# Design review: a helical minibinder against a phage protein

The binder covered a face of the target, a phage protein, made of β-strands and the loops around them. Isoleucines and tyrosines on the strands, with a phenylalanine in a neighbouring loop, offered nonpolar surface. Serines provided hydrogen-bonding partners, and several acidic side chains lay around the site.

Target sequence: MDEMLVYNKSFYPNDIFPRLDFSKIKKQLKLIDNDLSDFGSICIIEKEHYTISVNSIGEINVYYDLEYENKVYRIVYEIEKLFKSQVGRFSISTYRN

The minibinder had 63 residues and laid two helices against this face.

Starting sequence: HDSPEEIKRSIRMLTVMLQSIIRRLIAVSNIGNRSRGEEKEKRDLQEMVAAVTGKIIKHLGML

All structures and outcomes here were computed, so each change in binding is a prediction and not a measurement. Every candidate was made from, and compared with, the parent sequence, meaning the best design up to that point. Mutations were always in the binder.

## The second helix at the target's Ser41 and Glu46

Serine in place of Glu47 scored below the parent sequence. The glutamate, on the second helix, had formed a hydrogen bond with the target's Ser41. The candidate could not be placed reliably on the target, but serine may simply have been too short to reach that loop.

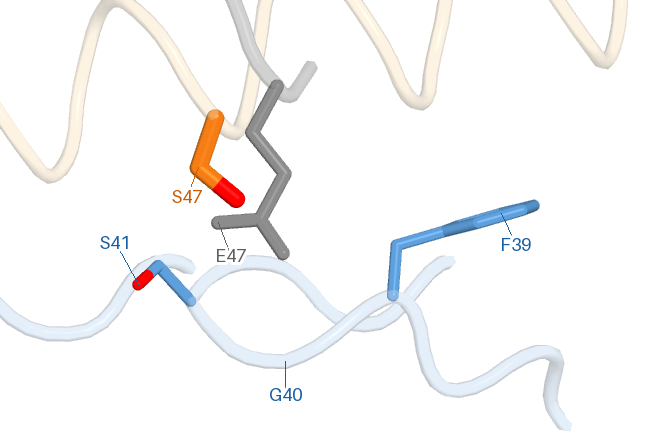
Serine (orange) in place of Glu47 (gray), with the target's Phe39, Gly40 and Ser41 in blue. Only one of the repeated predictions is pictured each time, with dashes for its possible hydrogen bonds; the description keeps to bonds found in a majority of the models.

A candidate combining arginine in place of Gln19, aspartate in place of Glu41, lysine in place of Glu47 and serine in place of Ala51 gave a predicted loss. Gln19 had no steady partner and Glu41 only grazed the target's Ile57, whereas Glu47 bonded to its Ser41 and Ala51 rested on its Phe39. The latter pair seemed the likelier cause, though no dependable structure emerged and the mutations could not be separated.

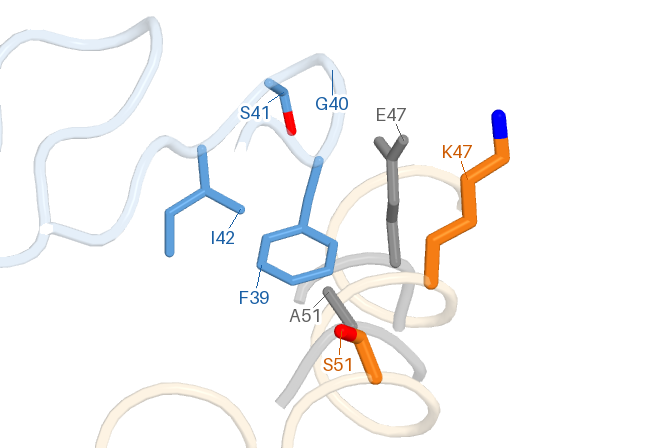
Serine in place of Ala51 and lysine in place of Glu47, beside target residues Phe39 to Ile42.

Asparagine in place of His59 left the prediction about level, and the parent sequence was kept. The histidine, late in the second helix, had hydrogen-bonded to the target's Glu46. Asparagine can also donate a hydrogen bond, although the model was too uncertain to show whether it did.

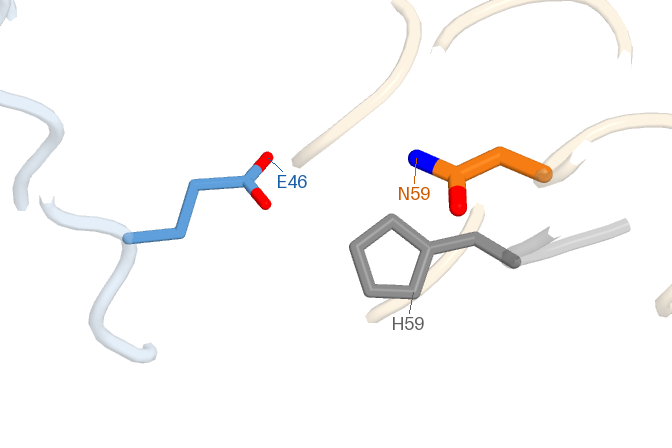
Asparagine in place of His59, near the target's Glu46.

## The central strands and neighbouring loops

With tyrosine in place of Met17, the binder was predicted to bind worse. This first-helix methionine had lain across the target's Ile44, Ser53 and Tyr63, all on strands. A flexible chain probably fitted among them more easily than a rigid ring with a hydroxyl, though the tyrosine's position remained unresolved.

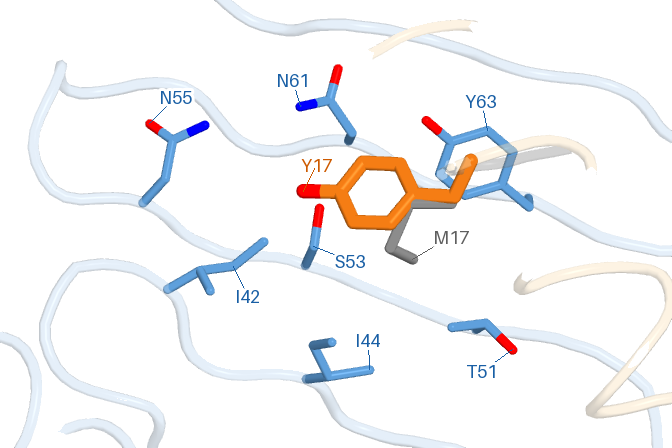
Tyrosine in place of Met17, overlaid on the parent's pose among the target's Ile44, Ser53 and Tyr63.

Asparagine in place of Asp44 came out behind in the prediction. From the second helix, the aspartate had touched the target's Ser41 and hydrogen-bonded to its Ser56. There was no trustworthy model of the new complex. Since the two side chains are nearly the same size, the result suggested a need for the charged carboxylate, the stronger hydrogen-bond acceptor.

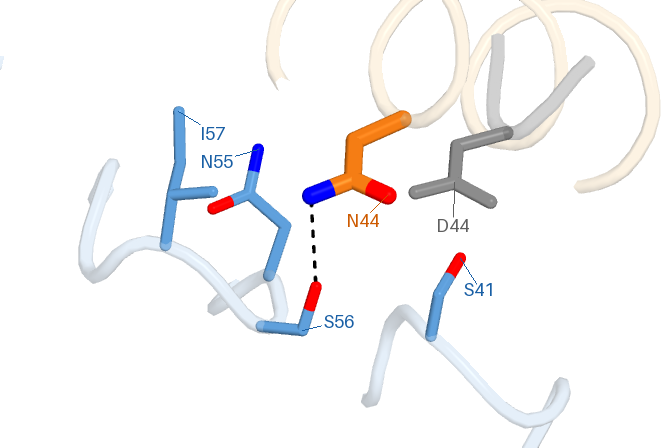
Asparagine in place of Asp44, with the target's Ser41, Ser56 and Ile57.

Arginine in place of Lys55 scored about the same as the parent sequence and was not adopted. The lysine had hydrogen-bonded to the target's Ser37, lain against its Phe39, Ile44 and Glu46, and formed a salt bridge with that glutamate. Arginine kept only the salt bridge, while the binder's Leu45 gained contact with the target's Ile57. Either the charge pair was what mattered most, or the new packing offset the losses.

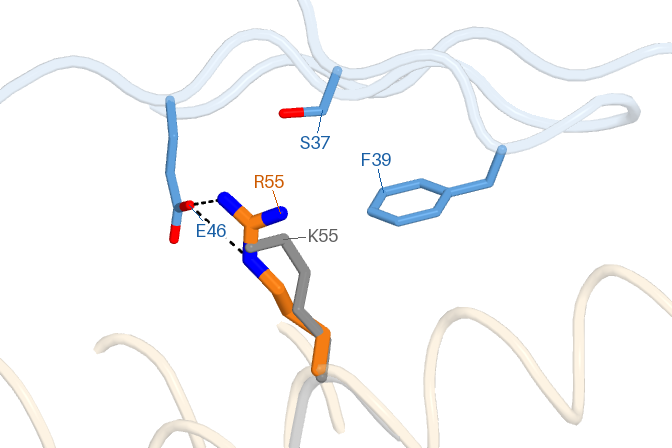
Arginine in place of Lys55, with the parent overlaid on the new pose, near the target's Ser37, Phe39 and Glu46.

## The target's Glu59

Lysine in place of Arg24 brought a predicted gain, and this candidate became the parent sequence. The arginine, on the first helix, had formed a salt bridge with the target's Glu59. Lysine preserved the bridge and also settled against the glutamate, so its slimmer side chain may have delivered the same charge with a closer fit.

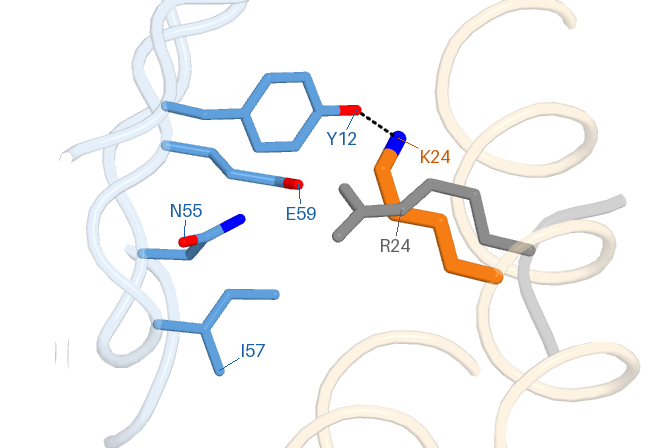
Lysine in place of Arg24, with the target's Asn55, Ile57 and Glu59.

Asparagine in place of Lys24 scored far below the new parent sequence. The model gave no reliable arrangement, but a short, neutral amide could not have reproduced the salt bridge to the target's Glu59. Alongside the arginine and lysine results, this pointed to a need for a positive charge on a long side chain.

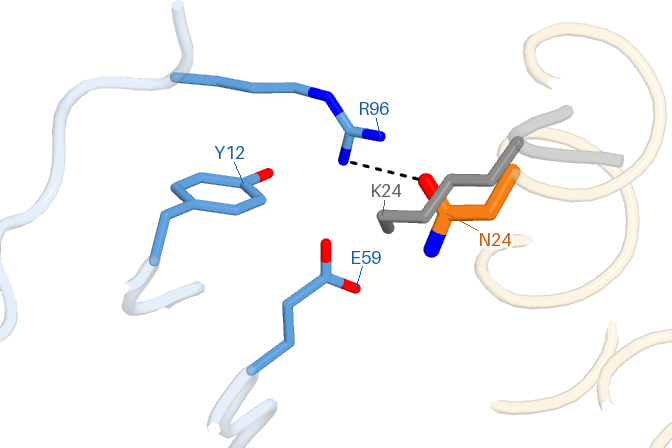
Asparagine in place of Lys24, with the target's Tyr12, Glu59 and Arg96.

## The target's Phe39, Ile57 and amino terminus

Isoleucine in place of Ala51 was predicted to weaken binding. The alanine's methyl group had sat against the target's Phe39. Where the isoleucine went was unclear, but the second helix may have passed too close to the ring to admit a branched side chain.

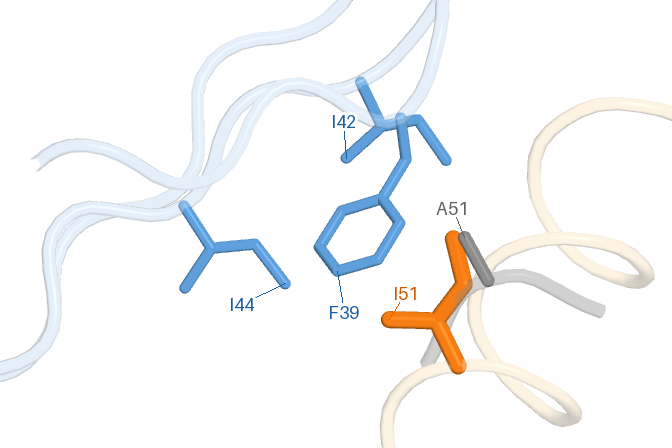
Isoleucine in place of Ala51, beside the target's Phe39, Ile42 and Ile44.

Threonine in place of Arg23, histidine in place of Glu41, glycine in place of Asp44 and alanine in place of Val52 together produced a predicted loss. Arg23 had only brushed the target's Tyr95, as Val52 had its Ile42 and Ile44. Glu41 had leaned on the target's Ile57, and Asp44 had hydrogen-bonded to its Ser41 and Ser56. Glycine removes that carboxylate and tends to loosen helices, but with simultaneous mutations and no settled structure, this was only one possible cause.

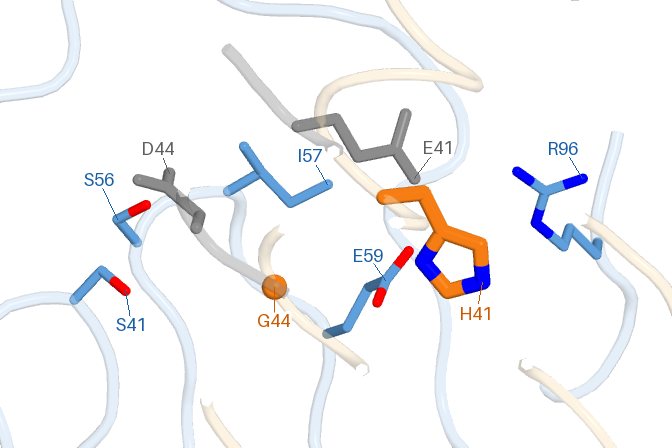
Histidine in place of Glu41 and glycine in place of Asp44, near the target's Ser41, Ser56 and Ile57.

The candidate with methionine in place of Arg12 came out behind in the prediction. On the first helix, the arginine had skimmed the target's Asp2 and Met4, and methionine made equally faint contact with its Val6. The binder's Met17 also lost contact with the target's Ile44, which may have mattered more than anything at the mutated position.

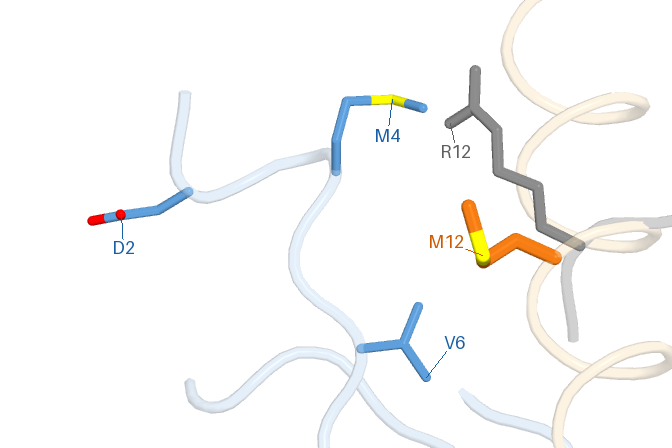
Methionine in place of Arg12, with the target's Asp2, Met4 and Val6.

## The patch of Phe39, Ile42 and Ile44 on the target

Valine in place of Met48 gave a large predicted gain and joined Lys24 in the parent sequence. From the second helix, methionine had reached the target's Ile42, Asn55 and Ile57. Valine instead nestled against its Phe39, Ile42 and Ile44, a wholly nonpolar group that plausibly suited a compact hydrophobic side chain.

The binder also shifted. Its Met13 gained contact with the target's His49, its Met17 exchanged the target's Ser53 for Thr51, and its Ser20 formed a hydrogen bond to the target's Tyr63. Meanwhile the target's Glu48 lost packing from the binder's Glu6 and a backbone hydrogen bond from Arg9. The benefit may therefore have come partly from reseating the whole interface.

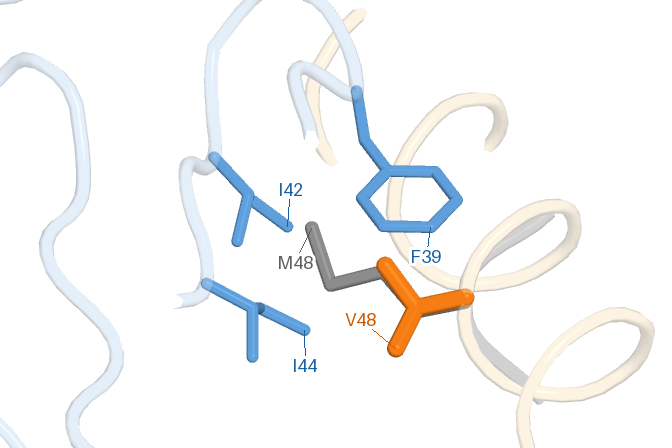
Valine in place of Met48, with the parent overlaid on the new pose, against the target's Phe39, Ile42 and Ile44.

With leucine in place of Ala51, the candidate was predicted to bind far worse. Leucine still touched the target's Phe39, but the binder's Arg9 no longer lay against the target's His49, nor Lys55 against its Glu46. As with isoleucine, extra bulk here may have kept the binder from seating closely.

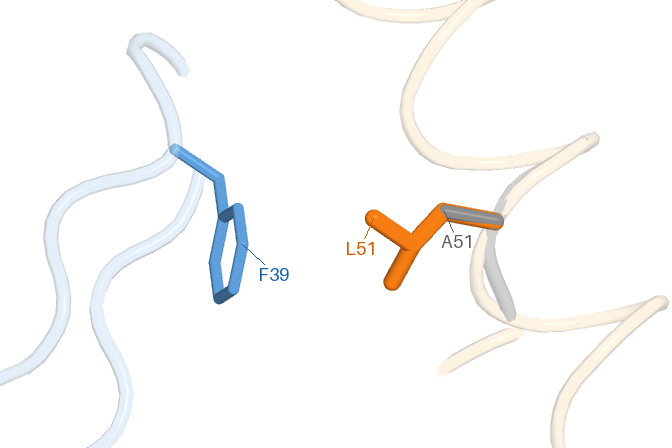
Leucine in place of Ala51, with the parent overlaid on the new pose, beside the target's Phe39.

## The target's His49, its tyrosines and the acidic rim

Asparagine in place of Met13 caused a large predicted loss. This first-helix methionine had been surrounded by the target's Val6, His49, Tyr50, Tyr63 and Tyr64. No convincing complex was obtained, but a short polar amide would be expected to fill this largely aromatic pocket poorly and to pay a price for leaving water.

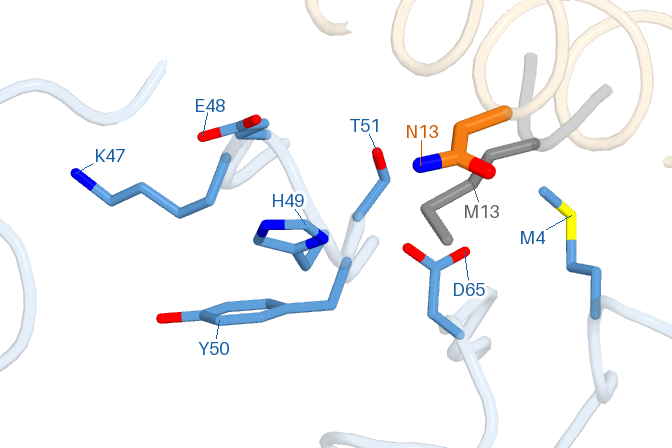
Asparagine in place of Met13, with the target's Met4, His49, Tyr50 and Thr51.

Leucine in place of Arg9, glutamate in place of Lys24, alanine in place of Val48 and methionine in place of Lys55, made together, scored far below the parent sequence. Arg9, Lys24 and Lys55 had formed salt bridges with the target's Glu48, Glu59 and Glu46 respectively, and Val48 had covered the patch around its Ile42. The candidate, whose placement was uncertain, removed those positive charges, introduced an acid where Glu59 could repel it, and shrank a hydrophobic contact. Any of these could have contributed.

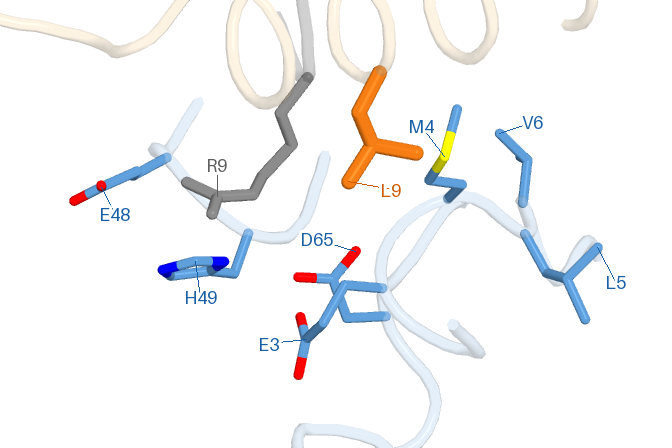
Leucine in place of Arg9, near the target's Glu48, His49 and Asp65.

Phenylalanine in place of Met13 fell behind in the prediction. The ring kept all of methionine's partners and added the target's Asp65, while the binder's Lys55 lost its packing against the target's Glu46. The local contacts did not explain the loss, and touching more residues evidently did not ensure a better fit.

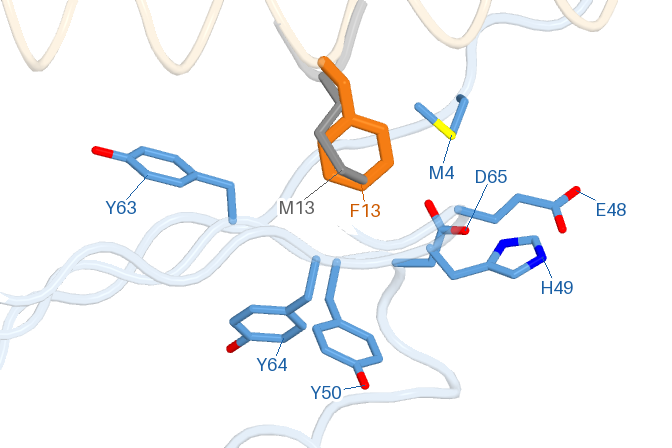
Phenylalanine in place of Met13, among the target's His49, Tyr50, Tyr63, Tyr64 and Asp65.

## The margins at the target's Ser41 and Met4

Tyrosine in place of Lys40 made no clear difference to the prediction and was not carried forward. Lysine had only glancing contact with the target's Gly40 and Ser41, and tyrosine with Ser41 alone, as befits a peripheral position. The binder's Lys55 again lost its packing against the target's Glu46, so that loss alone seemed a weak explanation for earlier setbacks.

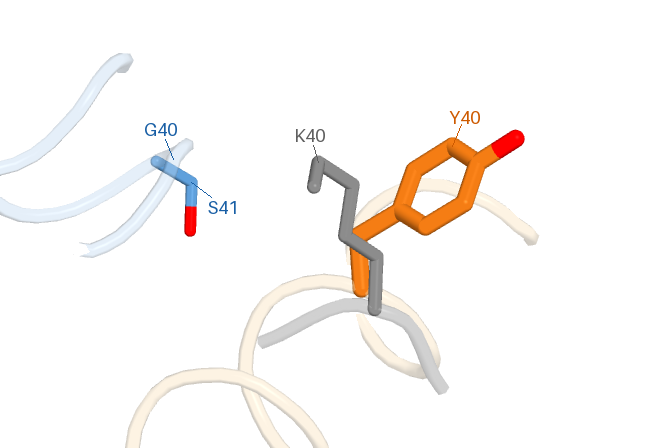
Tyrosine in place of Lys40, beside the target's Gly40 and Ser41.

Leucine in place of Arg12 scored roughly level with the parent sequence, which stayed unchanged. In this parent, arginine lay against the target's Met4 and Val6 and hydrogen-bonded to the Met4 backbone. Leucine retained the packing without the bond, suggesting that the bond was dispensable. Methionine had fared less well here, but in a parent that sat differently.

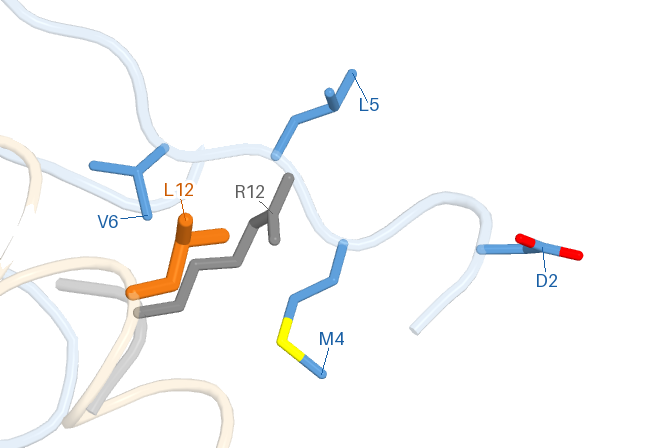
Leucine in place of Arg12, with the target's Met4, Leu5 and Val6.

## Across the face, from the target's Glu48 to Tyr95

Valine in place of Glu6, phenylalanine in place of Met13, aspartate in place of Ser20 and methionine in place of Val48 together came out ahead in the prediction, and all were kept. The binder's Glu6 had been close to the like-charged Glu48 of the target, whereas valine packed there without that repulsion. Ser20 had touched and bonded to the target's Tyr63, while aspartate hydrogen-bonded to both Tyr63 and Tyr95. Phe13 kept methionine's aromatic neighbours but exchanged the target's Val6 for Met4 and Thr51. Met48, the starting residue, met the target's Ser41, Ile42 and Asn55, giving up valine's contacts with Phe39 and Ile44.

The binder shifted again. Its Arg9 regained the hydrogen bond to the target's Glu48 backbone, and its Val16 moved from the target's Val6 to Met4 and Asn97. Its Met17 left the target's Thr51, and its Asp44 left the target's Phe39. Phe13 and Met48 had each been the poorer choice in single comparisons, so either the new seating suited them or the other mutations outweighed their cost. No mutation could be credited individually.

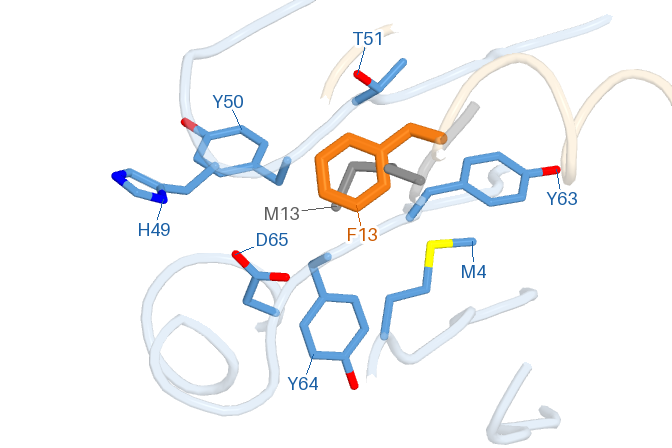
Phenylalanine in place of Met13, among the target's Met4, His49, Tyr50, Thr51, Tyr63 and Tyr64.

## The whole interface

That last candidate was the best overall and scored far above the start, with a confidently predicted interface. It carried valine in place of Glu6, phenylalanine in place of Met13, aspartate in place of Ser20 and lysine in place of Arg24.

Final sequence: HDSPEVIKRSIRFLTVMLQDIIRKLIAVSNIGNRSRGEEKEKRDLQEMVAAVTGKIIKHLGML

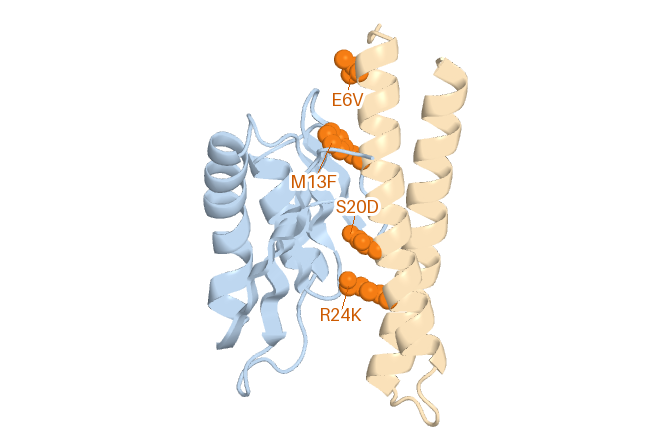
The final complex, with the target pale blue, the binder pale orange and the side chains that differ from the start as orange spheres.

The predictions favored a hydrophobic centre with carefully sized side chains. Binder position 13 needed a large nonpolar residue for the target's aromatic pocket, and position 17 preferred methionine to tyrosine over the strands. Position 51 did best as alanine against the target's Phe39. At position 48, valine was strongly favored as a single mutation, although the best combination held methionine, so positions 13 and 48 are best judged in the context of the whole sequence.

Around that centre, the predictions favored positive charges facing the target's acids: lysine at 24 for Glu59, and lysine or arginine at 55 for Glu46. They also favored keeping the binder's Asp44 and Glu47 for the target's loop serines. Valine at 6 and aspartate at 20 had support only in combination, while positions 40 and 59 tolerated the mutations tried. The choices to avoid were a small polar residue at 13, added bulk at 51, loss of the carboxylate at 44 or 47, and loss of the positive charge at 24.